# Editing a minibinder against a head decoration protein

A glycine, the one residue without a side chain, lay among valines and isoleucines at the centre of this binding site. The target was a head decoration protein from a Planctomycetales bacterium, and the binder was a helical protein of 87 residues.

Target sequence: MTNISQTAANVALGASTTPTKIVQVGEAVTQGMPLYFATDGKWYQCDANDGVEKALVGAIALSPAATDGYALVALPATSPGRSLVNLGATLAKGEVYAISATKGAIAPIGDLSSTQFISVLGIATTTALLDFQVSISNTDKA

Starting binder: DDEDDEEIEEIFEKIQEILKETLPDLAELLENFKEAAKEYDISFKGVIKNIRKVLKAFLKGVENDEQRFVLRAVIKILEDFEEDDDD

Predicted complex (target, then binder):
């Protein structure tokens, strides 16, 4: 599994239409990390191999934050092209990216090893921008 | 050219028919990837290859037999399209 190499300082909004929100984090985050919303009302770093809750990506950090602090995050869109995010990495145009089994990391879908869940993050529209749209393969919450 | 676009639309329509009742969120995702490819001038051949990667990855993670069956069916459709699209 080869996680993308992100430069946090380069993470940014990719479009004026990208929905954003200020949220409280339950652990320290850096720009570009995928985050999930936990039952305690706080956001945490995703992990595709540590239970379904951590695979349910709901945001990408656009700012850093310390534990219990507040971060600006980008939100996924329901329409293509509405939520664009510069992930601070060089992407392959047309490649699909997903939540990694490494906590807080992102990988190309074809580089994922066996993870408990496949949590799609989006498709690269340029070598810098991700079209942030989410889907998860396994929802066995039984 | 334009006939290739119509063929691609037909393939995605078939994919939607197969997926929409069993894996509706995935169906929506794949439709959105097609539209992103149009908007950002991404090669449809490349998008289809990457969609196959997504479907194969989902197939590894999905335990439900019906979901696995529809995933295999869509993968087969895309594989057949890629073999025929050598023009």
């Amino acid at each position: 599994m080869t996680n993308i190499s992100q430069t946090a300082a380069n993470v940014a909004l990719g479009a004026s239409t990208t929905p954003t929100k200020i949220v409280q984090v339950g652990e320290a985050v850096t720009q570009g990390m995928p985050l999930y919303f936990a039952t305690d009302g706080k956001w945490y770093q995703c992990d595709a191999n540590d239970g379904v809750e951590k695979a349910l990506v709901g945001a990408i950090a656009l700012s850093p934050a310390a534990t219990d602090g507040y971060a600006l995050v980008a939100l996924p869109a329901t329409s293509p092209g509405r939520s664009l995010v510069n992930l601070g990495a060089t992407l392959a145009k047309g490649e699909v990216y997903a939540i990694s089994a490494t906590k807080g990391a992102i990988a190309p879908i074809g580089d994922l090893s066996s993870t408990q869940f496949i949590s799609v993050l989006g498709i690269a529209t340029t070598t810098a921008l991700l079209d942030f749209q989410v889907s998860i393969s396994n929802t066995d919450k039984a | 050219d334009d006939e290739d676009d119509e063929e691609i639309e037909e393939i995605f329509e078939k994919i939607q028919e197969i997926l929409k009742e069993t894996l509706p969120d995935l169906a929506e995702l794949l439709e959105n990837f097609k539209e992103a490819a149009k908007e950002y001038d991404i090669s449809f051949k490349g998008v289809i290859k990457n969609i196959r990667k997504v479907l194969k990855a989902f197939l590894k993670g999905v335990e439900n037999d019906e979901q696995r069956f529809v995933l295999r069916a869509v993968i087969k459709i895309l594989e057949d399209f890629e073999e025929d699209d050598d023009d």

All structures and binding outcomes here came from computation, not experiment. The binder's second and third helices lay against the target strands carrying Gly122, Val96, Ile118 and Val120. A script chose the edits, all in the binder, and each variant was compared with the incumbent, the best design up to that point.

## 1. F33L+Y40F

Phe33 rested on the target's Val96, Gly122 and Ile123, while Tyr40 touched Gly81 and Thr125 and hydrogen-bonded through its backbone to Lys93. Predicted binding was about equal to the incumbent's, so the starting design stayed. Leu33 kept Val96 and Ile123, and Phe40 kept the backbone bond while reaching Arg82 and Leu84. The tyrosine hydroxyl seemed dispensable.

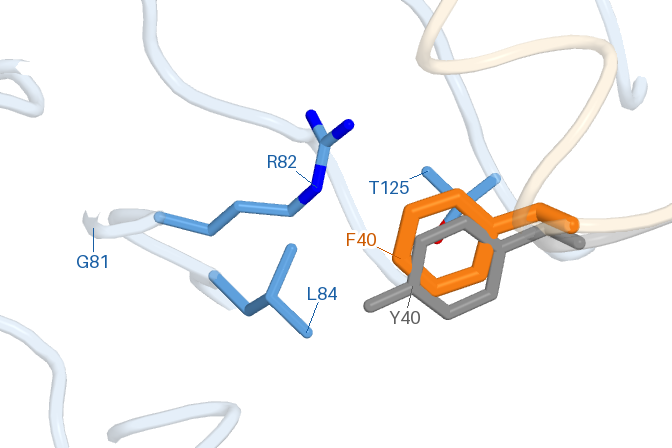
Y40F near Gly81, Arg82, Leu84 and Thr125, with the old side chain gray, the new one orange and target residues blue. The close-ups each come from a single predicted structure, whose polar contacts are dashed; the discussion ignores those that don't recur across predictions.

## 2. F33W+I42V

Phe33 covered the target's Val96, Gly122 and Ile123, and Ile42, in a loop, touched Lys93 and Gly94. With these edits, the modelled binder underperformed the incumbent. No reliable pose emerged. Tryptophan may have been too bulky, although shortening Ile42 could also have mattered.

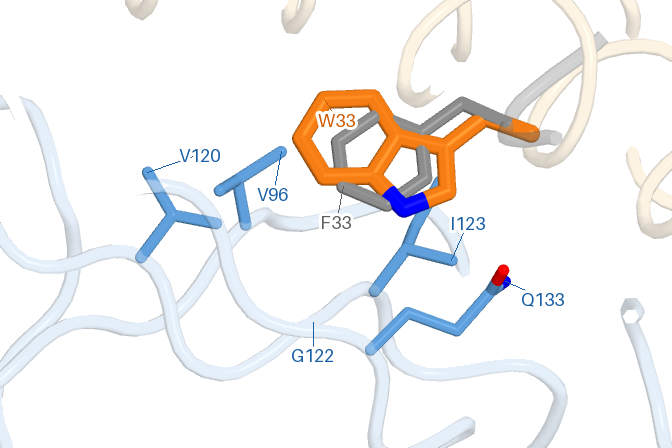
F33W beside target residues Val96, Val120, Gly122, Ile123 and Gln133.

## 3. L26Y+K53Y

Leu26 grazed the target's Ser135, while Lys53 formed a salt bridge with Glu95 and leaned on Ile109. The prediction put binding sharply down. The binder could not be placed with confidence, so crowding by either ring remained only a possibility.

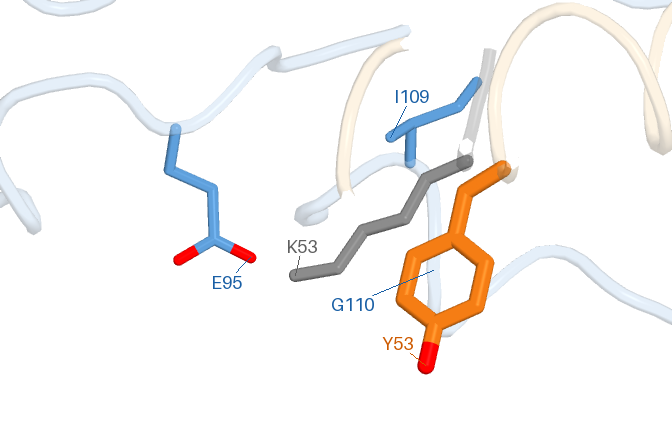
K53Y beside target residues Glu95, Ile109 and Gly110.

## 4. D25E+L29E

Asp25 just reached the target's Ser135, and Leu29 nestled against Val120, Gln133 and Ser135. Computed binding was far worse than the incumbent's, and the pose was uncertain. A carboxylate against valine would lose water without gaining a partner, making L29E the likelier cause.

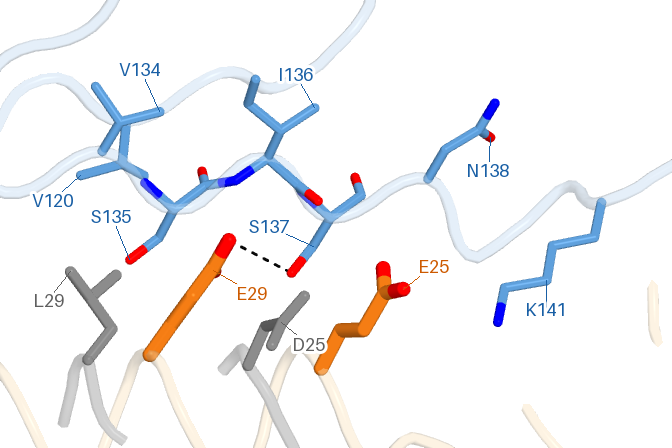
L29E and D25E near target residues Val120, Val134 to Asn138, and Lys141.

## 5. I42F+A57L

Ile42 touched the target's Lys93 and Gly94, and Ala57 sat against Ile109 and Ile118. With both enlarged, the binder was expected to fall short of the incumbent. Phe42 additionally reached Ile123 and Leu57 reached Leu112, but binder Lys53 lost its salt bridge. The extra bulk may have disturbed the seating of the third helix.

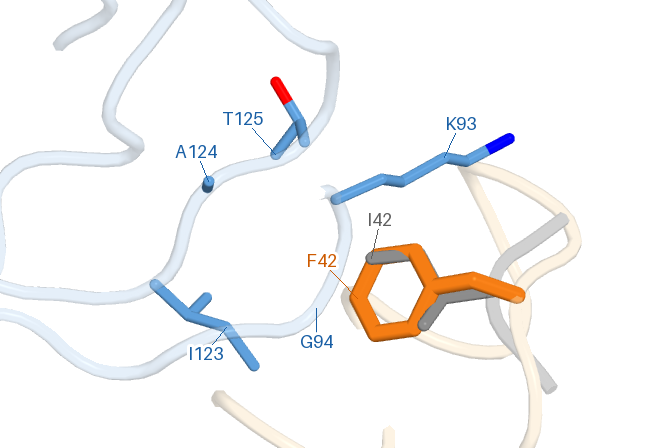
I42F beside target residues Lys93, Gly94, Ile123, Ala124 and Thr125.

## 6. E28D+G61K

Glu28 brushed the target's Thr78, and Gly61, ending the third helix, made a backbone hydrogen bond to Asn138. Predicted binding rose greatly, and this variant became the incumbent.

Lys61 kept that bond, laid its hydrocarbon stem on the target's Ile118 and hydrogen-bonded to the backbone of Thr115. Binder residues 23 to 25 also settled against target Asp140. Since Asp28 only skimmed Gln133, the lysine probably contributed more, although neither edit was tested alone.

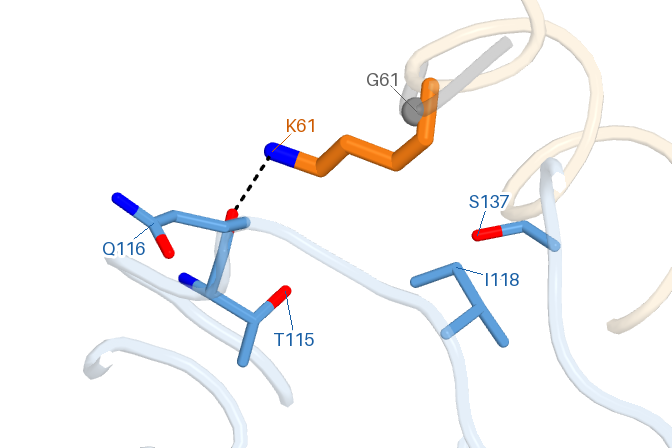
G61K beside target residues Thr115, Gln116, Ile118 and Ser137.

## 7. D25Y+L29F

Asp25 now made a backbone hydrogen bond to the target's Asp140, bringing like charges close, and Leu29 still lay on Val120, Gln133 and Ser135. Binding was predicted to be far weaker than the incumbent's. No dependable pose was found, perhaps because one or both rings lacked room.

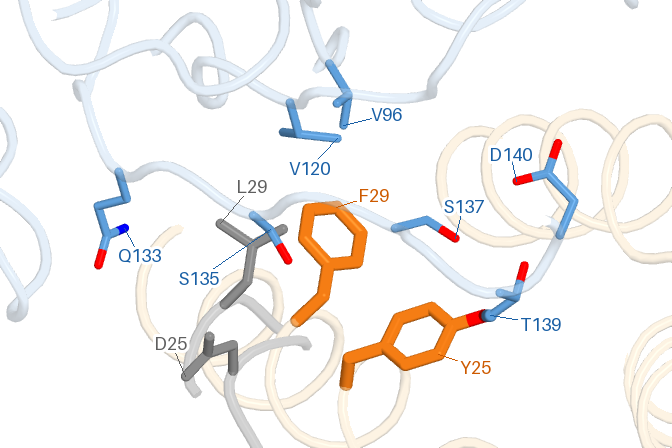
L29F and D25Y near target residues Val96, Val120, Gln133, Ser135 and Asp140.

## 8. D25Q+G46K

Asp25 sat against the target's Asp140, while Gly46, in the third helix, had no lasting contact. With these edits, the modelled binder outbound the incumbent and replaced it.

Gln25 kept the backbone bond to target Asp140 without the opposing negative charge. Lys46 touched Gly94 and hydrogen-bonded to the backbone of Lys93, and binder Val62 met Ser137. Relief of repulsion and the new hydrogen bond could each have helped.

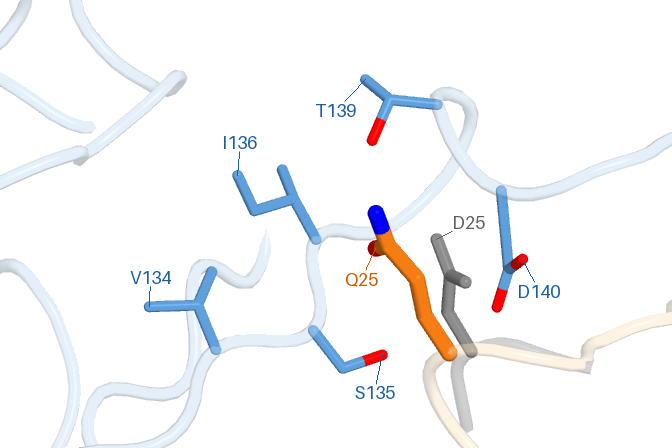
D25Q near target residues Val134, Ser135, Ile136, Thr139 and Asp140.

## 9. L29F+K61H

Leu29 lay on the target's Val120, Gln133 and Ser135, and Lys61 spanned Thr115, Ile118 and Asn138. Computed binding fell steeply. Phe29 added Ile123 and His61 added Gln116 and Phe117, but the bond to Asn138 vanished. Binder residues Phe33, Lys46 and Lys53 also lost contacts, suggesting that the rings shifted the helices.

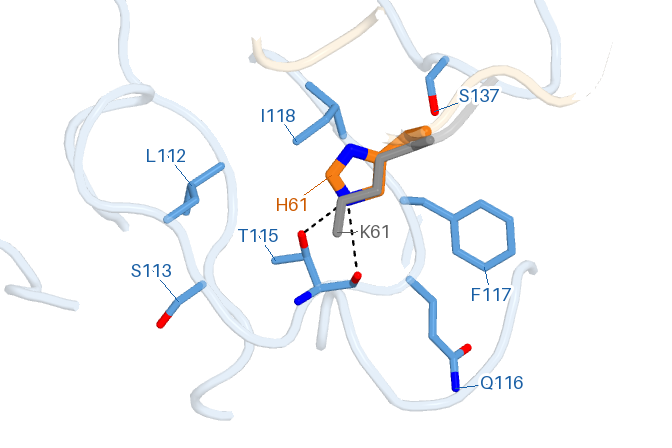
K61H near target residues Leu112, Ser113, Thr115 to Ile118, and Ser137.

## 10. L26Y+F33V

Leu26 hydrogen-bonded through its backbone to the target's Asp140, and Phe33 covered Val96, Gly122 and Ile123. Expected binding was much poorer than the incumbent's, with no trustworthy pose. Valine may have been too short to fill the space above the glycine, but L26Y had also appeared in an earlier large loss.

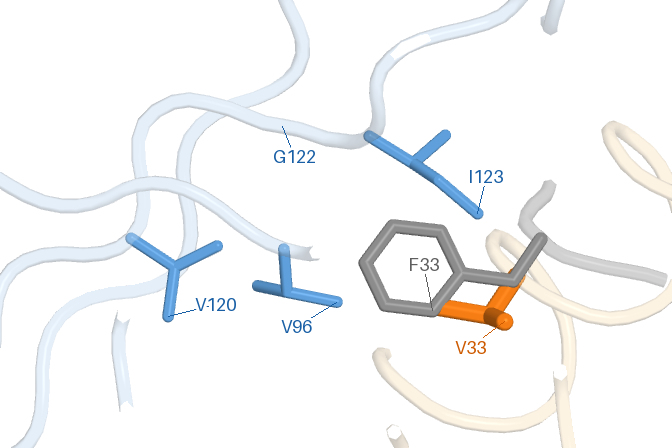
F33V beside target residues Val96, Val120, Gly122 and Ile123.

## 11. L26I+E63D

Leu26 and Glu63 made backbone hydrogen bonds to the target's Asp140 and Asn138, respectively. With these conservative edits, the binder was predicted to trail the incumbent widely. Both bonds disappeared, and binder Pro24 and Gln25 lost contacts with the same target loop. Side-chain shape may have helped position the backbone.

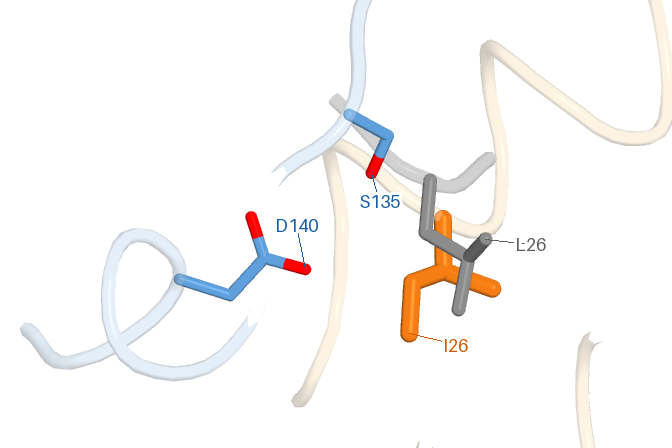
L26I beside target residues Ser135 and Asp140.

## 12. L29F+K46F

Leu29 rested on the target's Val120, Gln133 and Ser135, and Lys46 bonded to the backbone of Lys93. The model put binding far down and offered no secure pose. Phenylalanine could not supply the lysine's hydrogen bond. L29F had also accompanied large losses with different partners, which cast suspicion on it without isolating it.

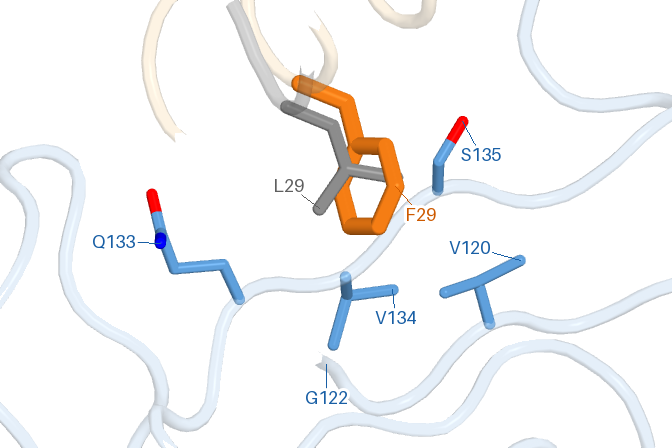
L29F beside target residues Val120, Gly122, Gln133, Val134 and Ser135.

## 13. Q25N+N50Y

Gln25 lay against the target's Asp140, while Asn50 hydrogen-bonded to the backbone of Gly94 and touched Glu95. Predicted binding was far below the incumbent's. Asn25 preserved its contacts, whereas Tyr50 reached Val96 but gave up the hydrogen bond. Binder Lys53, Ala57 and Phe58 each lost a partner, so the ring may have displaced their helix.

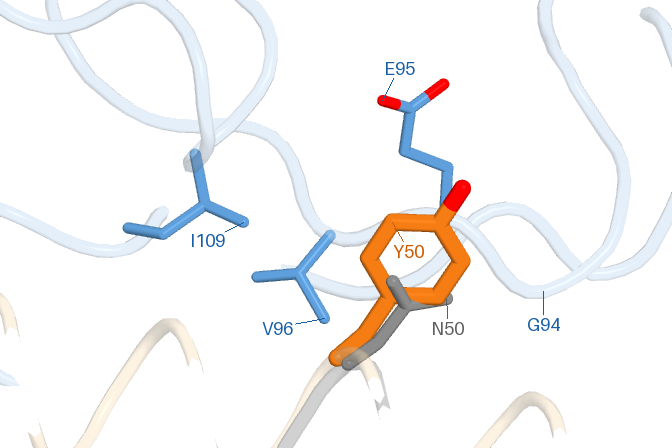
N50Y beside target residues Gly94, Glu95, Val96 and Ile109.

## 14. P24Q+K46S

Pro24 pressed against the target's Asp140 and Lys141, and Lys46 engaged Lys93 and Gly94. With both replaced, the modelled binder greatly underperformed the incumbent. Gln24 traded that packing for a backbone bond to Asp140, while Ser46 scarcely reached the target. Losing either proline's rigidity or lysine's length could have been responsible.

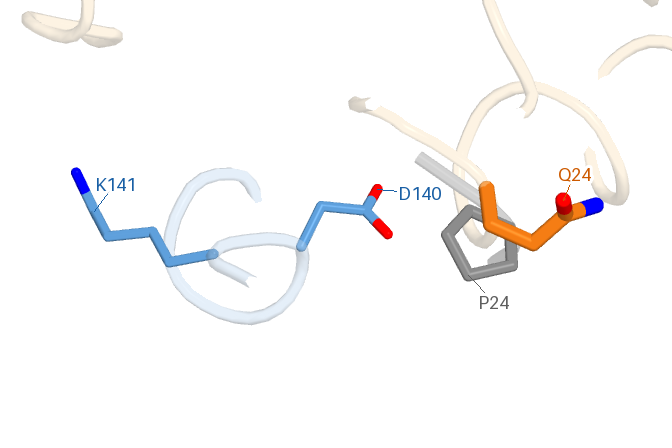
P24Q beside target residues Asp140 and Lys141.

## 15. I8F+A36L

Ile8, in the first helix, made no regular target contact, and Ala36 lightly touched the target's Arg82, Ile123, Thr125 and Asp131. Predicted binding dropped heavily. Leu36 met Pro80 and Asp131, while binder Phe33 lost Gly122, as though the larger residue had propped the helix away. Phe8 stayed off the target but might have disturbed the binder's fold.

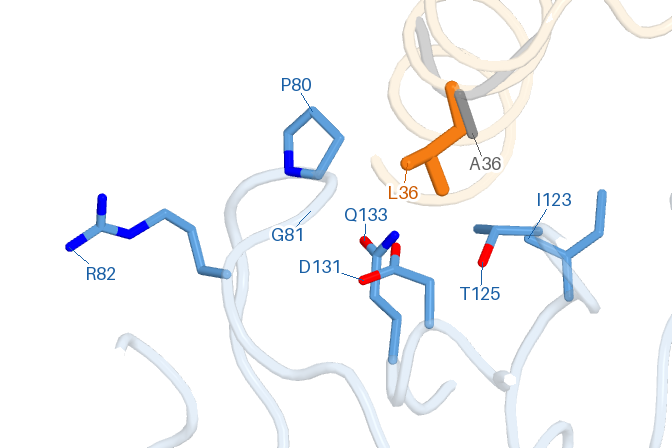
A36L near target residues Pro80 to Arg82, Ile123, Thr125, Asp131 and Gln133.

## 16. L26Y+E63H

The backbones of Leu26 and Glu63 held the target's Asp140 and Asn138. Computed binding was much worse than the incumbent's. Tyr26 only skirted Ser135 to Ser137, His63 had no stable contact, and binder residues 23 to 25 lost contacts with Asp140. As with L26I+E63D, the grip on this loop seemed to loosen.

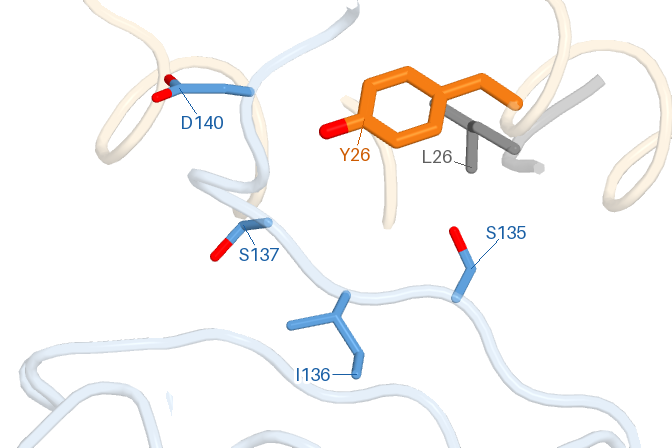
L26Y beside target residues Ser135, Ile136, Ser137 and Asp140.

## 17. Q25H+E35D

Gln25 made its backbone bond to the target's Asp140, and Glu35 grazed Arg82. With these edits, the binder was predicted to roughly match the incumbent, which was retained. His25 touched Asp140 only lightly, Asp35 still grazed Arg82, and binder Lys53 lost its salt bridge. The contacts did not explain why these losses were tolerated.

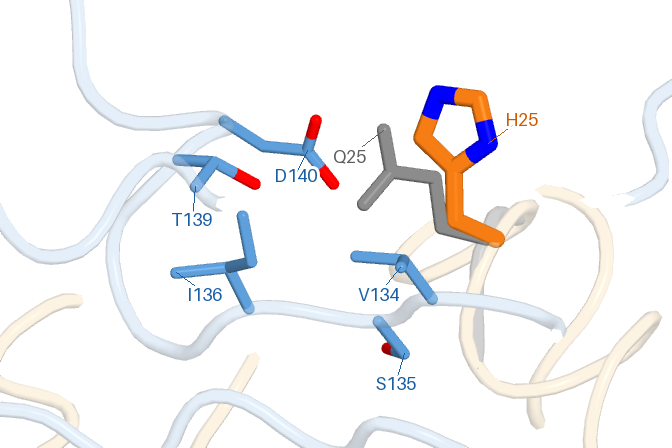
Q25H near target residues Val134, Ser135, Ile136, Thr139 and Asp140.

## The final design and what the target favored

The best design was variant 8, carrying D25Q+E28D+G46K+G61K. Its interface was modelled with confidence, and its predicted binding far exceeded that of the start.

Final binder: DDEDDEEIEEIFEKIQEILKETLPQLADLLENFKEAAKEYDISFKKVIKNIRKVLKAFLKKVENDEQRFVLRAVIKILEDFEEDDDD

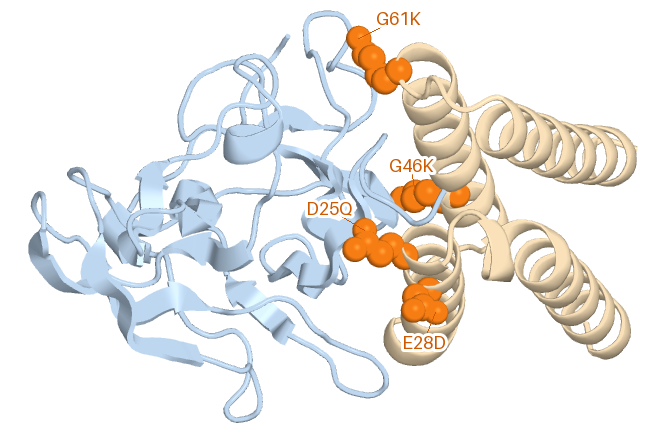
The final complex, with the target pale blue, the binder pale orange and the changed side chains as orange spheres.

The predictions favored a closely fitted hydrophobic centre, with binder Leu29, Phe33, Val54, Ala57 and Phe58 covering the target's Val96, Ile109, Ile118, Val120 and Ile123. Position 33 appeared to accept leucine, and position 40 phenylalanine.

Around that centre, they favored polar side chains that reached the target's backbone: long lysines at binder positions 46 and 61, and a compact asparagine at 50. Near the target's Asn138 and Asp140, they favored keeping binder Pro24, Leu26 and Glu63, with a neutral polar residue at 25.

Designs with charge at binder position 29, or extra bulk at 26, 29, 33, 36, 42, 50, 53 or 57, fared worse in prediction, even when they added contacts. Because edits always came in pairs, these preferences remained inferences at any single position.